# Mutating a minibinder against an AbiEi antitoxin domain protein

The target is an AbiEi antitoxin C-terminal domain-containing protein from Lachnospiraceae.

Target sequence: MEMNQLQSLLPKPGWIFTKNEFADLIHEVNPQYSERSVYWLLRKLQQENKIQKLGKNIFEAVCQEKQKMPYTYEHSSEWNQIVSGIEKEYPLVDFQAWELIQLNEFVNHQIAHNTVFIEVEAMLEEAVFHTLKSKFPCVLLFPSEETFYRYRSPEQTIVILKLISEAPKPVGQPYSAPLEKLLVDLFSRKLTGHLIERAEYPSVYEETFSKYLIDQKKMFRYARRRGVEEEMKELIRTSTNIKLITKER

Starting binder sequence: GPLEELRAIYDQINGENFEEKQAELIELLRRTKRDGEDSSSEEFKRLMRQAYYRVFKDRIAYERRQQ

Predicted structure:
């Protein structure tokens, strides 16, 4: 199959699709193509910058002027000190960290006061709390909304929460929670809903998906674990231009 | 190997030695990584978490008695 024939089969630029959705398109034209051949064709399209890989078996049809990047964040010195403190005391403890000001890239109403969220594996949340409480002035363990607002600090507040099993894992930057997880936590974390107005959620979704490589399969797997998948899909369908995948492979 | 050493540390935890045992847990892990030995097994990780938890509970119990 010539590259021109392959390109004519691609969904329009900006369309997100899975390997099997692409295979269905190929199969309509030439049912003799094998699964290995489909992977080879996808690799060729990537080499030609006609598609961009978002994760395992998920891709986006792009033009070169709108190429998205992997998400990274240059974390605050405070975030780094906190993460280092945990790693020193509890090597091998599974935890993830993010900070509220990361969302300033994506919201219209700017966040003035940072909060650092530390999500710790089951059994060790209190141990991490005890360590951080001895080093930092404002550390809250599983705070209610009332407790958070009563004791928050304008300079820095640290909030310790439970790391939920099946949470998307950090990629490329140790301990830094990935965007796929943060996007789910807008719905799955009650405290986040009080810190980021629901009216900002469409902007957060539009901006993250327009700028960064987001793996919808990974995101929605976690959303299902958290019981928020349908609520998320409703917001995306009604309030954004993001196209949802139809097959997860 | 590292799992046997970890179990020995765990078995020695006695309610009073939490500072010492915390340091031994960290040192075991550092040596295991330095020597290229496997610290990634699920059993090793599970026992390490249990050890951290016991050491922490002992520390909290001690601190409560000091009040």

All structures and binding outcomes here are computed predictions, and none has been measured.

## Y52->F

Problem. What does Y52->F, in helix 3 of the binder, do to the starting design?

Solution. Predicted affinity is far lower. Binder Y52 rests against target Y90, V93 and L124 and hydrogen bonds to the backbone of target P91. Phenylalanine keeps the ring but lacks the hydroxyl, and the candidate cannot be placed reliably on the target. This suggests that the starting sequence depends on that hydrogen bond. The start is kept.

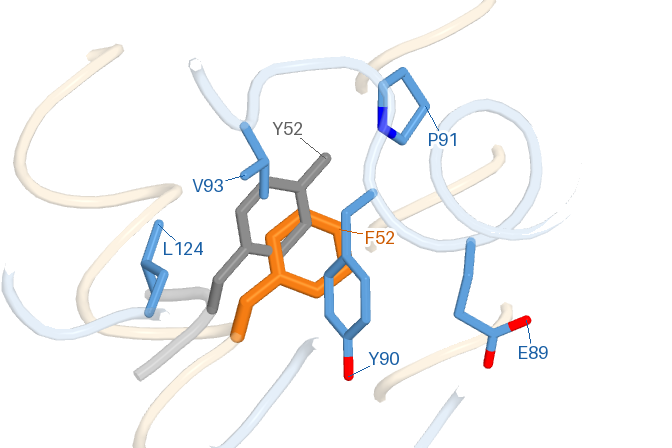
Binder Y52->F beside target E89, Y90, P91, V93 and L124, with the old side chain gray, the new one orange and target residues blue. In every panel, a dashed line is a polar contact in that particular model; the text follows the consensus of the predictions, so the two can differ.

## Q22->H + Y52->I + E63->L

Problem. How does the start respond to Q22->H in helix 2 with Y52->I + E63->L in helix 3?

Solution. The modelled interaction gets much weaker, and the candidate is dropped. The original residues all make hydrogen bonds: binder Q22 and Y52 to the target backbone at E89 and P91, and binder E63 to target H130. Isoleucine and leucine side chains cannot replace such bonds. No dependable complex emerges, and the blame cannot be assigned to one mutation.

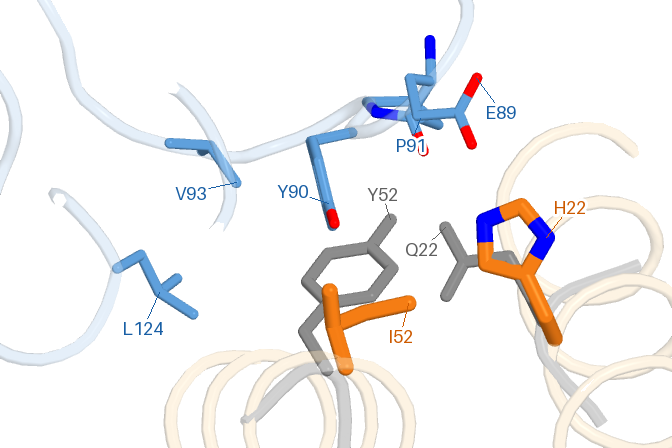
Y52->I + Q22->H overlaid on the earlier pose, near target E89, Y90 and P91.

## Y53->W + D58->Y

Problem. What follows from Y53->W + D58->Y, both in helix 3?

Solution. Predicted affinity is much higher, and this becomes the best design so far. Binder W53 lies against target M123, as the tyrosine does, while position 58 has no lasting target contact before or after.

The contact changes lie elsewhere. Binder R30 now meets target P91, binder T32 meets target L92, and binder K33 forms a salt bridge with target E87. Binder Q22 loses its bond to the target E89 backbone, and binder F44 leaves target L92. The binder may settle with helix 2 better engaged, but neither mutation can be credited alone.

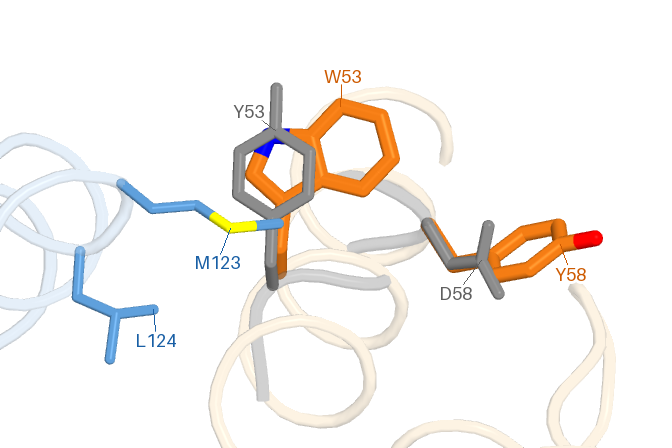
Y53->W + D58->Y, shown with target M123 and L124.

## K33->M + W53->F

Problem. How does K33->M in helix 2, joined by W53->F, compare with the best design so far?

Solution. It has far lower predicted affinity and is set aside. Binder K33 pairs with target E87, touches target L92 and hydrogen bonds to target Y175, whereas uncharged methionine holds none of them. Binder R30 and T32 also lose their contacts, and new ones from binder Q22, K45 and Y52 do not compensate. Since binder F53 still meets target M123, losing the lysine is the likelier cause.

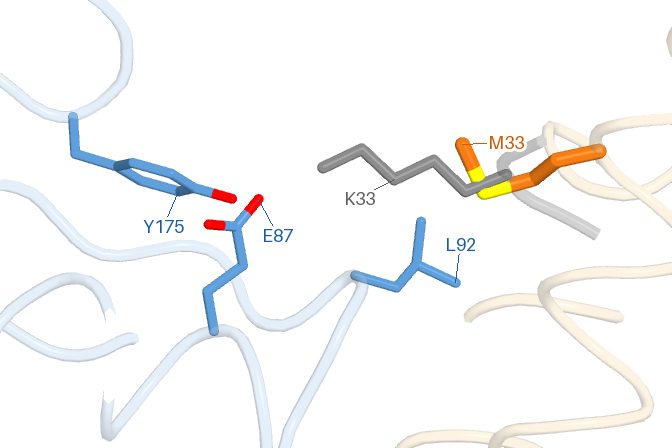
K33->M with target E87, L92 and Y175.

## Y52->F in the W53, Y58 design

Problem. What does Y52->F do once the binder carries W53 and Y58?

Solution. The modelled interaction again gets far weaker, so tyrosine stays. Here binder Y52 hydrogen bonds to the backbone of target E89 while contacting target Y90, V93 and L124. Without the hydroxyl, the binder's placement is uncertain. This sequence also seems to rely on a polar anchor there, although the backbone partner differs.

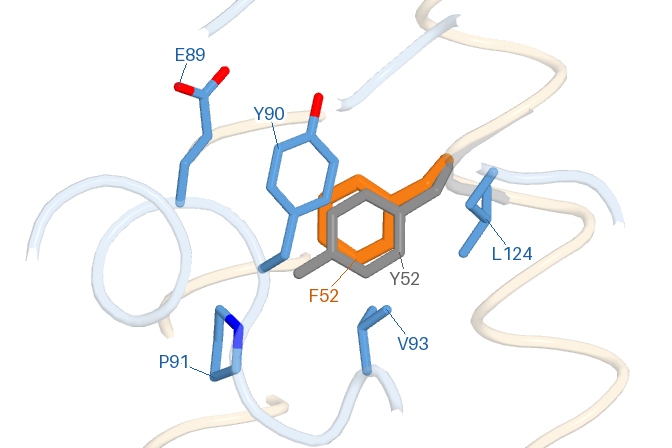
Y52->F superimposed on the earlier pose, among target E89, Y90, V93 and L124.

## Q22->R + Y52->F + I60->E

Problem. What happens when Y52->F comes with Q22->R in helix 2 and I60->E in helix 3?

Solution. Predicted affinity is much lower, and none of the three is kept. Beforehand, binder Q22 and Y52 both hydrogen bond to target E89, and binder I60 leans on target H130. Afterwards there is no trustworthy bound arrangement. Y52->F alone is already very costly in this background, so the candidate says little about the added charges.

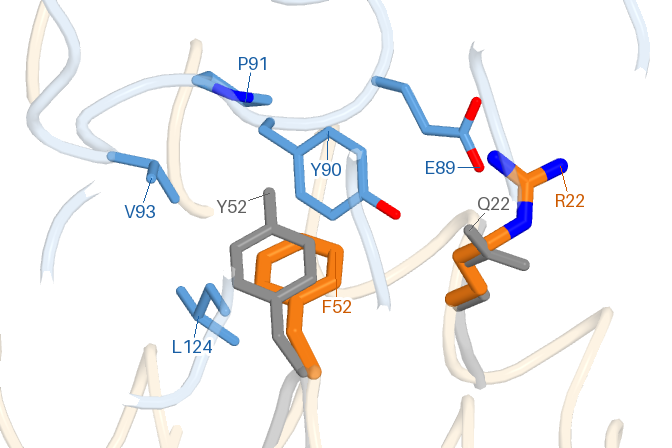
Y52->F + Q22->R laid over the earlier pose, near target E89, Y90 and P91.

## R49->Q

Problem. What is the effect of removing a positive charge from helix 3 with R49->Q?

Solution. Predicted affinity is about the same, and arginine is retained. Binder R49 lies along target E121, M123 and L124 and forms a salt bridge with the glutamate. Glutamine still touches target E121 and hydrogen bonds to it. A neutral polar partner apparently serves this acidic residue about as well as a charged one.

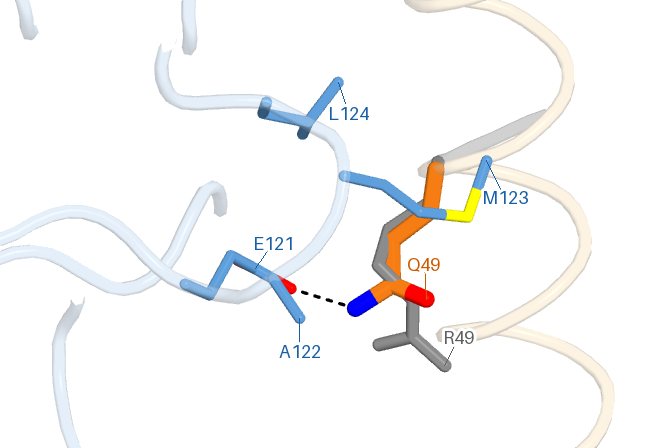
R49->Q beside target E121, A122, M123 and L124.

## W53->L

Problem. How does the binder fare with a smaller side chain in helix 3, through W53->L?

Solution. The modelled interaction is essentially unchanged, and W53 stays. Leucine keeps the contact with target M123 and adds target L124, while binder Q50 loses touch with target M123. This nonpolar patch seems to accept an aliphatic side chain as readily as a large ring.

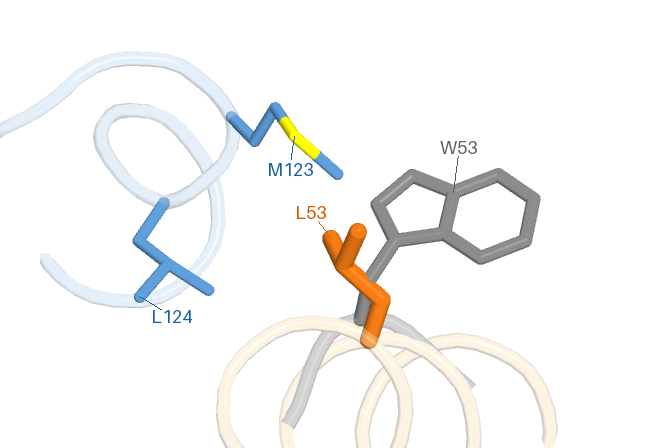
W53->L next to target M123 and L124.

## L29->E + I60->T

Problem. What comes of L29->E in helix 2 together with I60->T in helix 3?

Solution. The candidate is discarded, with far lower predicted affinity. Binder L29 covers target P91 and L92, and binder I60 contacts target H130. With both replaced, no convincing complex forms in the model. A carboxylate pressed against proline and leucine would give up water without gaining a partner, a plausible cause, though the threonine may contribute.

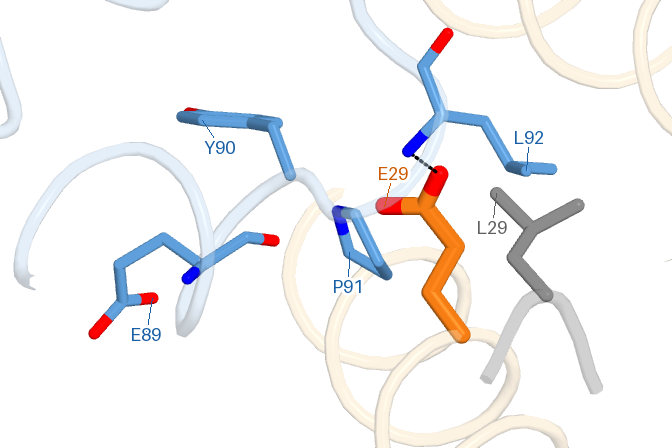
L29->E with target E89, Y90, P91 and L92.

## R46->S

Problem. Does R46->S, in helix 3, change the prediction?

Solution. Yes, the modelled interaction gets stronger, and S46 joins the best design so far. Neither arginine nor serine keeps a steady contact with the target, so the contacts do not explain the gain.

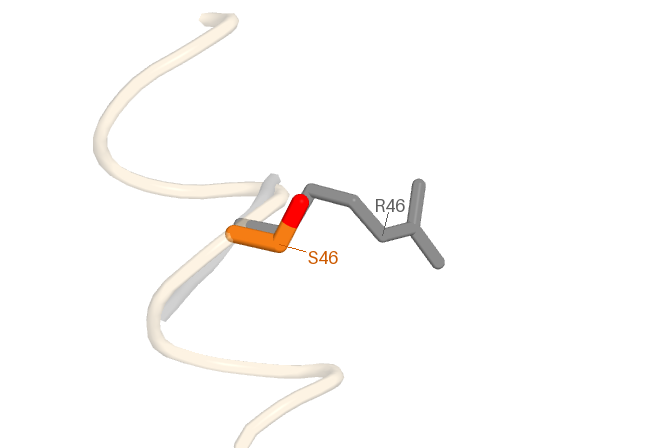
R46->S on the binder, with no target residue near enough to draw.

## T32->I + Y52->F + R54->K

Problem. With S46 in place, what results from T32->I in helix 2 and Y52->F + R54->K in helix 3?

Solution. Predicted affinity is higher, and all three are carried forward. Binder I32 contacts target L92, as threonine does. Binder F52 keeps the ring contacts with target Y90, V93 and L124 but gives up the hydrogen bond to the target E89 backbone. Binder position 54 has no persistent target contact in either form.

The hydroxyl is therefore dispensable in this sequence. Perhaps isoleucine, a better nonpolar match for leucine, steadies the interface enough to spare it. That remains an inference, since K54 arrives simultaneously and S46 is also absent from the earlier F52 candidates.

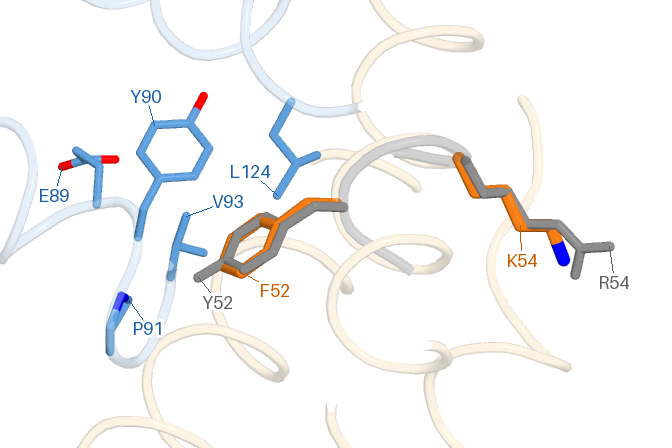
Y52->F + R54->K, shown with target E89, Y90, V93 and L124.

## K33->Y + F56->N

Problem. What if K33->Y adds a ring to helix 2 while F56->N removes one from helix 3?

Solution. The modelled interaction gets much weaker, and both are rejected. Binder K33 engages target E87, L92 and Y175, and binder F56 sits against a target helix at E126, A127 and H130. Tyrosine cannot form the salt bridge, and asparagine offers little nonpolar surface. Either loss could explain why the candidate has no well-defined position.

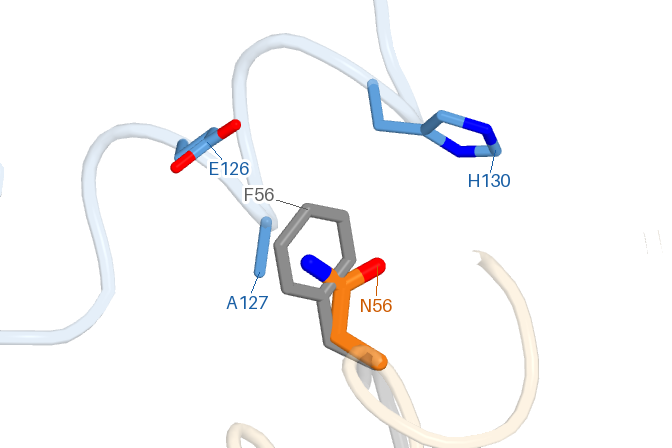
F56->N overlaid on the earlier pose, by target E126, A127 and H130.

## L29->W

Problem. How does enlarging a nonpolar side chain in helix 2, with L29->W, turn out?

Solution. Predicted affinity is far lower, so leucine remains. Binder L29 fits against target P91 and L92, but the tryptophan candidate finds no reliable fit. Being hydrophobic is evidently not enough, and the bulky ring probably lacks room against this target loop.

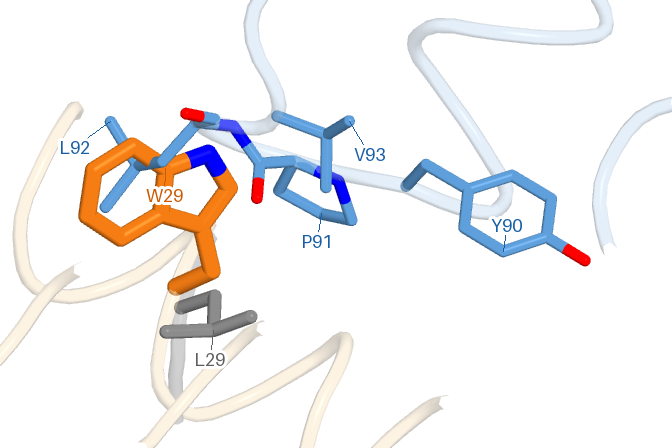
L29->W placed on the earlier pose, with target Y90, P91, L92 and V93.

## I32->W + F56->W

Problem. What do two tryptophans, I32->W + F56->W, do to the best design so far?

Solution. They make the modelled interaction far weaker and are not adopted. Binder I32 touches target L92, and binder F56 touches target E126, A127 and H130. The candidate's placement is too uncertain to assign new contacts. Crowding at either site is plausible, but the two are not tested separately.

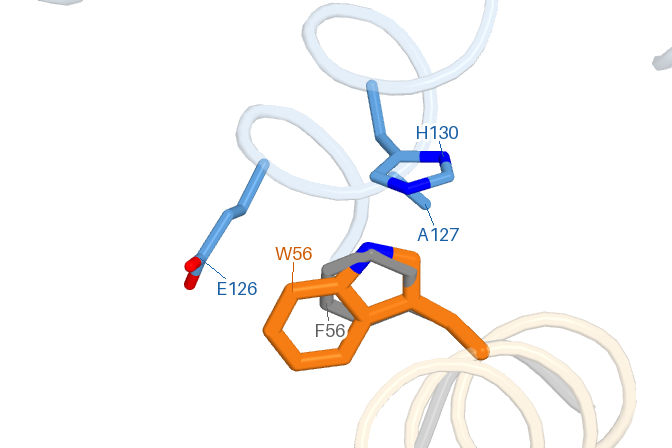
F56->W superimposed on the earlier pose, beside target E126, A127 and H130.

## F52->W + F56->N + E63->L

Problem. Where does F52->W + F56->N + E63->L, all in helix 3, leave the binder?

Solution. Its predicted affinity is much lower, and the best design so far stands. Binder F52 contacts target Y90, V93 and L124, while binder F56 and E63 share target H130, through packing and a hydrogen bond respectively. No clear binding mode survives. Extra bulk, a missing ring and a lost hydrogen bond could each contribute.

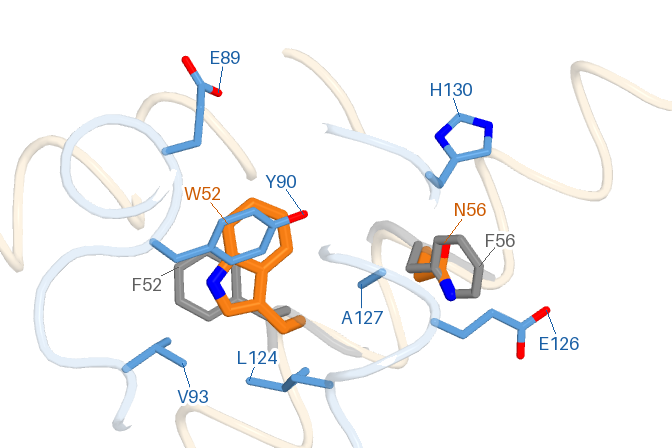
F52->W + F56->N laid over the earlier pose, with target Y90, V93, L124 and H130.

## R49->W

Problem. What happens when R49->W makes this helix 3 position aromatic?

Solution. The modelled interaction gets far weaker, and R49 is kept. The arginine contacts target L124 and forms a salt bridge with target E121, whereas the tryptophan candidate cannot be positioned with confidence. Because glutamine is tolerated in an earlier design, a rigid, bulky ring is a likelier cause than the lost charge.

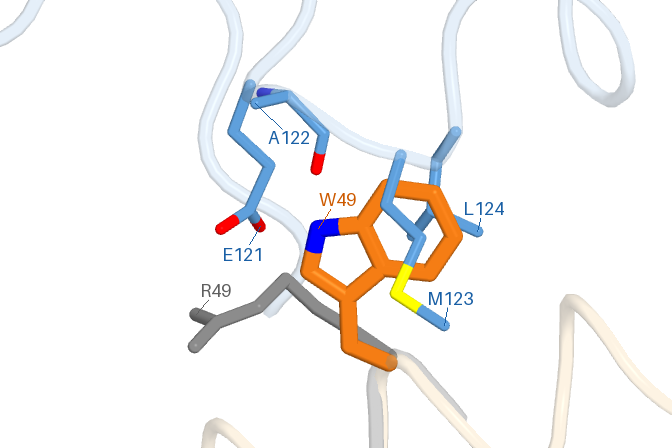
R49->W set on the earlier pose, near target E121, M123 and L124.

## I32->V + M48->R + W53->L

Problem. What is the net effect of I32->V in helix 2 and M48->R + W53->L in helix 3?

Solution. Predicted affinity stays roughly level, and the mutations are not carried forward. Binder V32 still meets target L92. Binder R48 keeps methionine's contacts with target L92 and V93, adding a hydrogen bond to the target L92 backbone and a salt bridge with target E121. However, binder L53 only grazes target M123 and L124, and binder Q50 leaves target M123. Gains and losses may cancel, or each may be small.

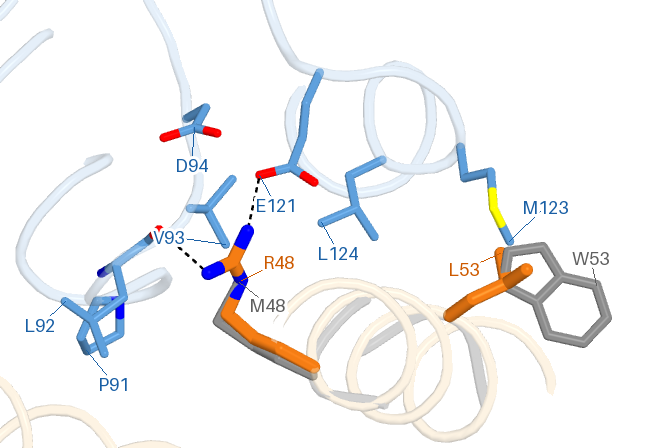
M48->R + W53->L among target L92, V93, E121, M123 and L124.

## K33->N

Problem. How does K33->N, alone in helix 2, affect the design?

Solution. Predicted affinity is far lower, and lysine stays. Binder K33 reaches along target L92 to form a salt bridge with target E87 and a hydrogen bond with target Y175. With short, neutral asparagine, no credible complex is predicted. Together with the methionine and tyrosine candidates, this suggests that the site needs a positive charge with a long reach.

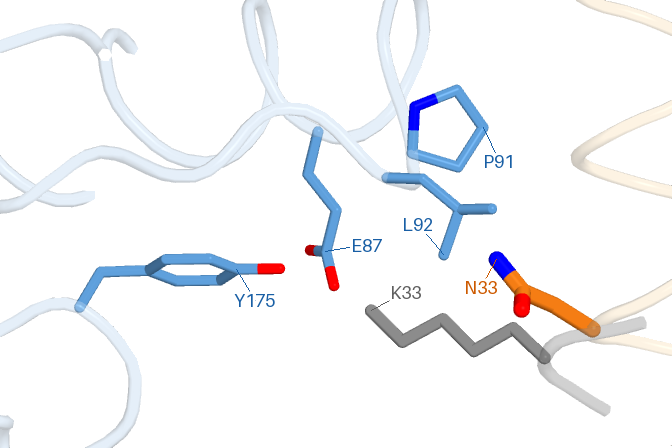
K33->N with target E87, P91, L92 and Y175.

## T32->I + R46->S + Y52->F + Y53->W + R54->K + D58->Y

The best design overall carries these mutations. Its predicted affinity is far higher than the start's, and its interface is modelled with confidence.

Final binder sequence: GPLEELRAIYDQINGENFEEKQAELIELLRRIKRDGEDSSSEEFKSLMRQAFWKVFKYRIAYERRQQ

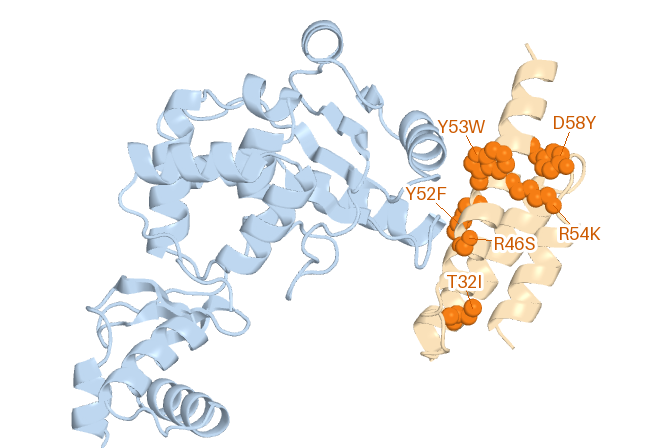
The whole final complex, with the target pale blue, the binder pale orange and side chains that differ from the start as orange spheres.

On binder helix 2, the predictions favor medium-sized nonpolar residues along the target's P91 and L92 loop, as supplied by binder I26, L29 and I32. Beside them, binder R30 bonds to the target K88 backbone, and binder K33 meets target E87 and Y175. Single mutations support L29 and K33 most directly.

On binder helix 3, they favor a ring at 52 against target Y90, V93 and L124, with phenylalanine succeeding only alongside binder I32, S46 and K54. Binder position 49 suits a flexible polar partner for target E121, either arginine or glutamine, and position 53 accepts tryptophan or leucine against target M123. Binder F56, I60 and E63 are worth preserving around target H130, although they are only changed in combination with other mutations.

The predictions disfavor tryptophan at binder positions 29 and 49, and neutral replacements for K33. Combined mutations also argue, less firmly, against an acid at 29, asparagine at 56, and tryptophan at 32, 52 or 56.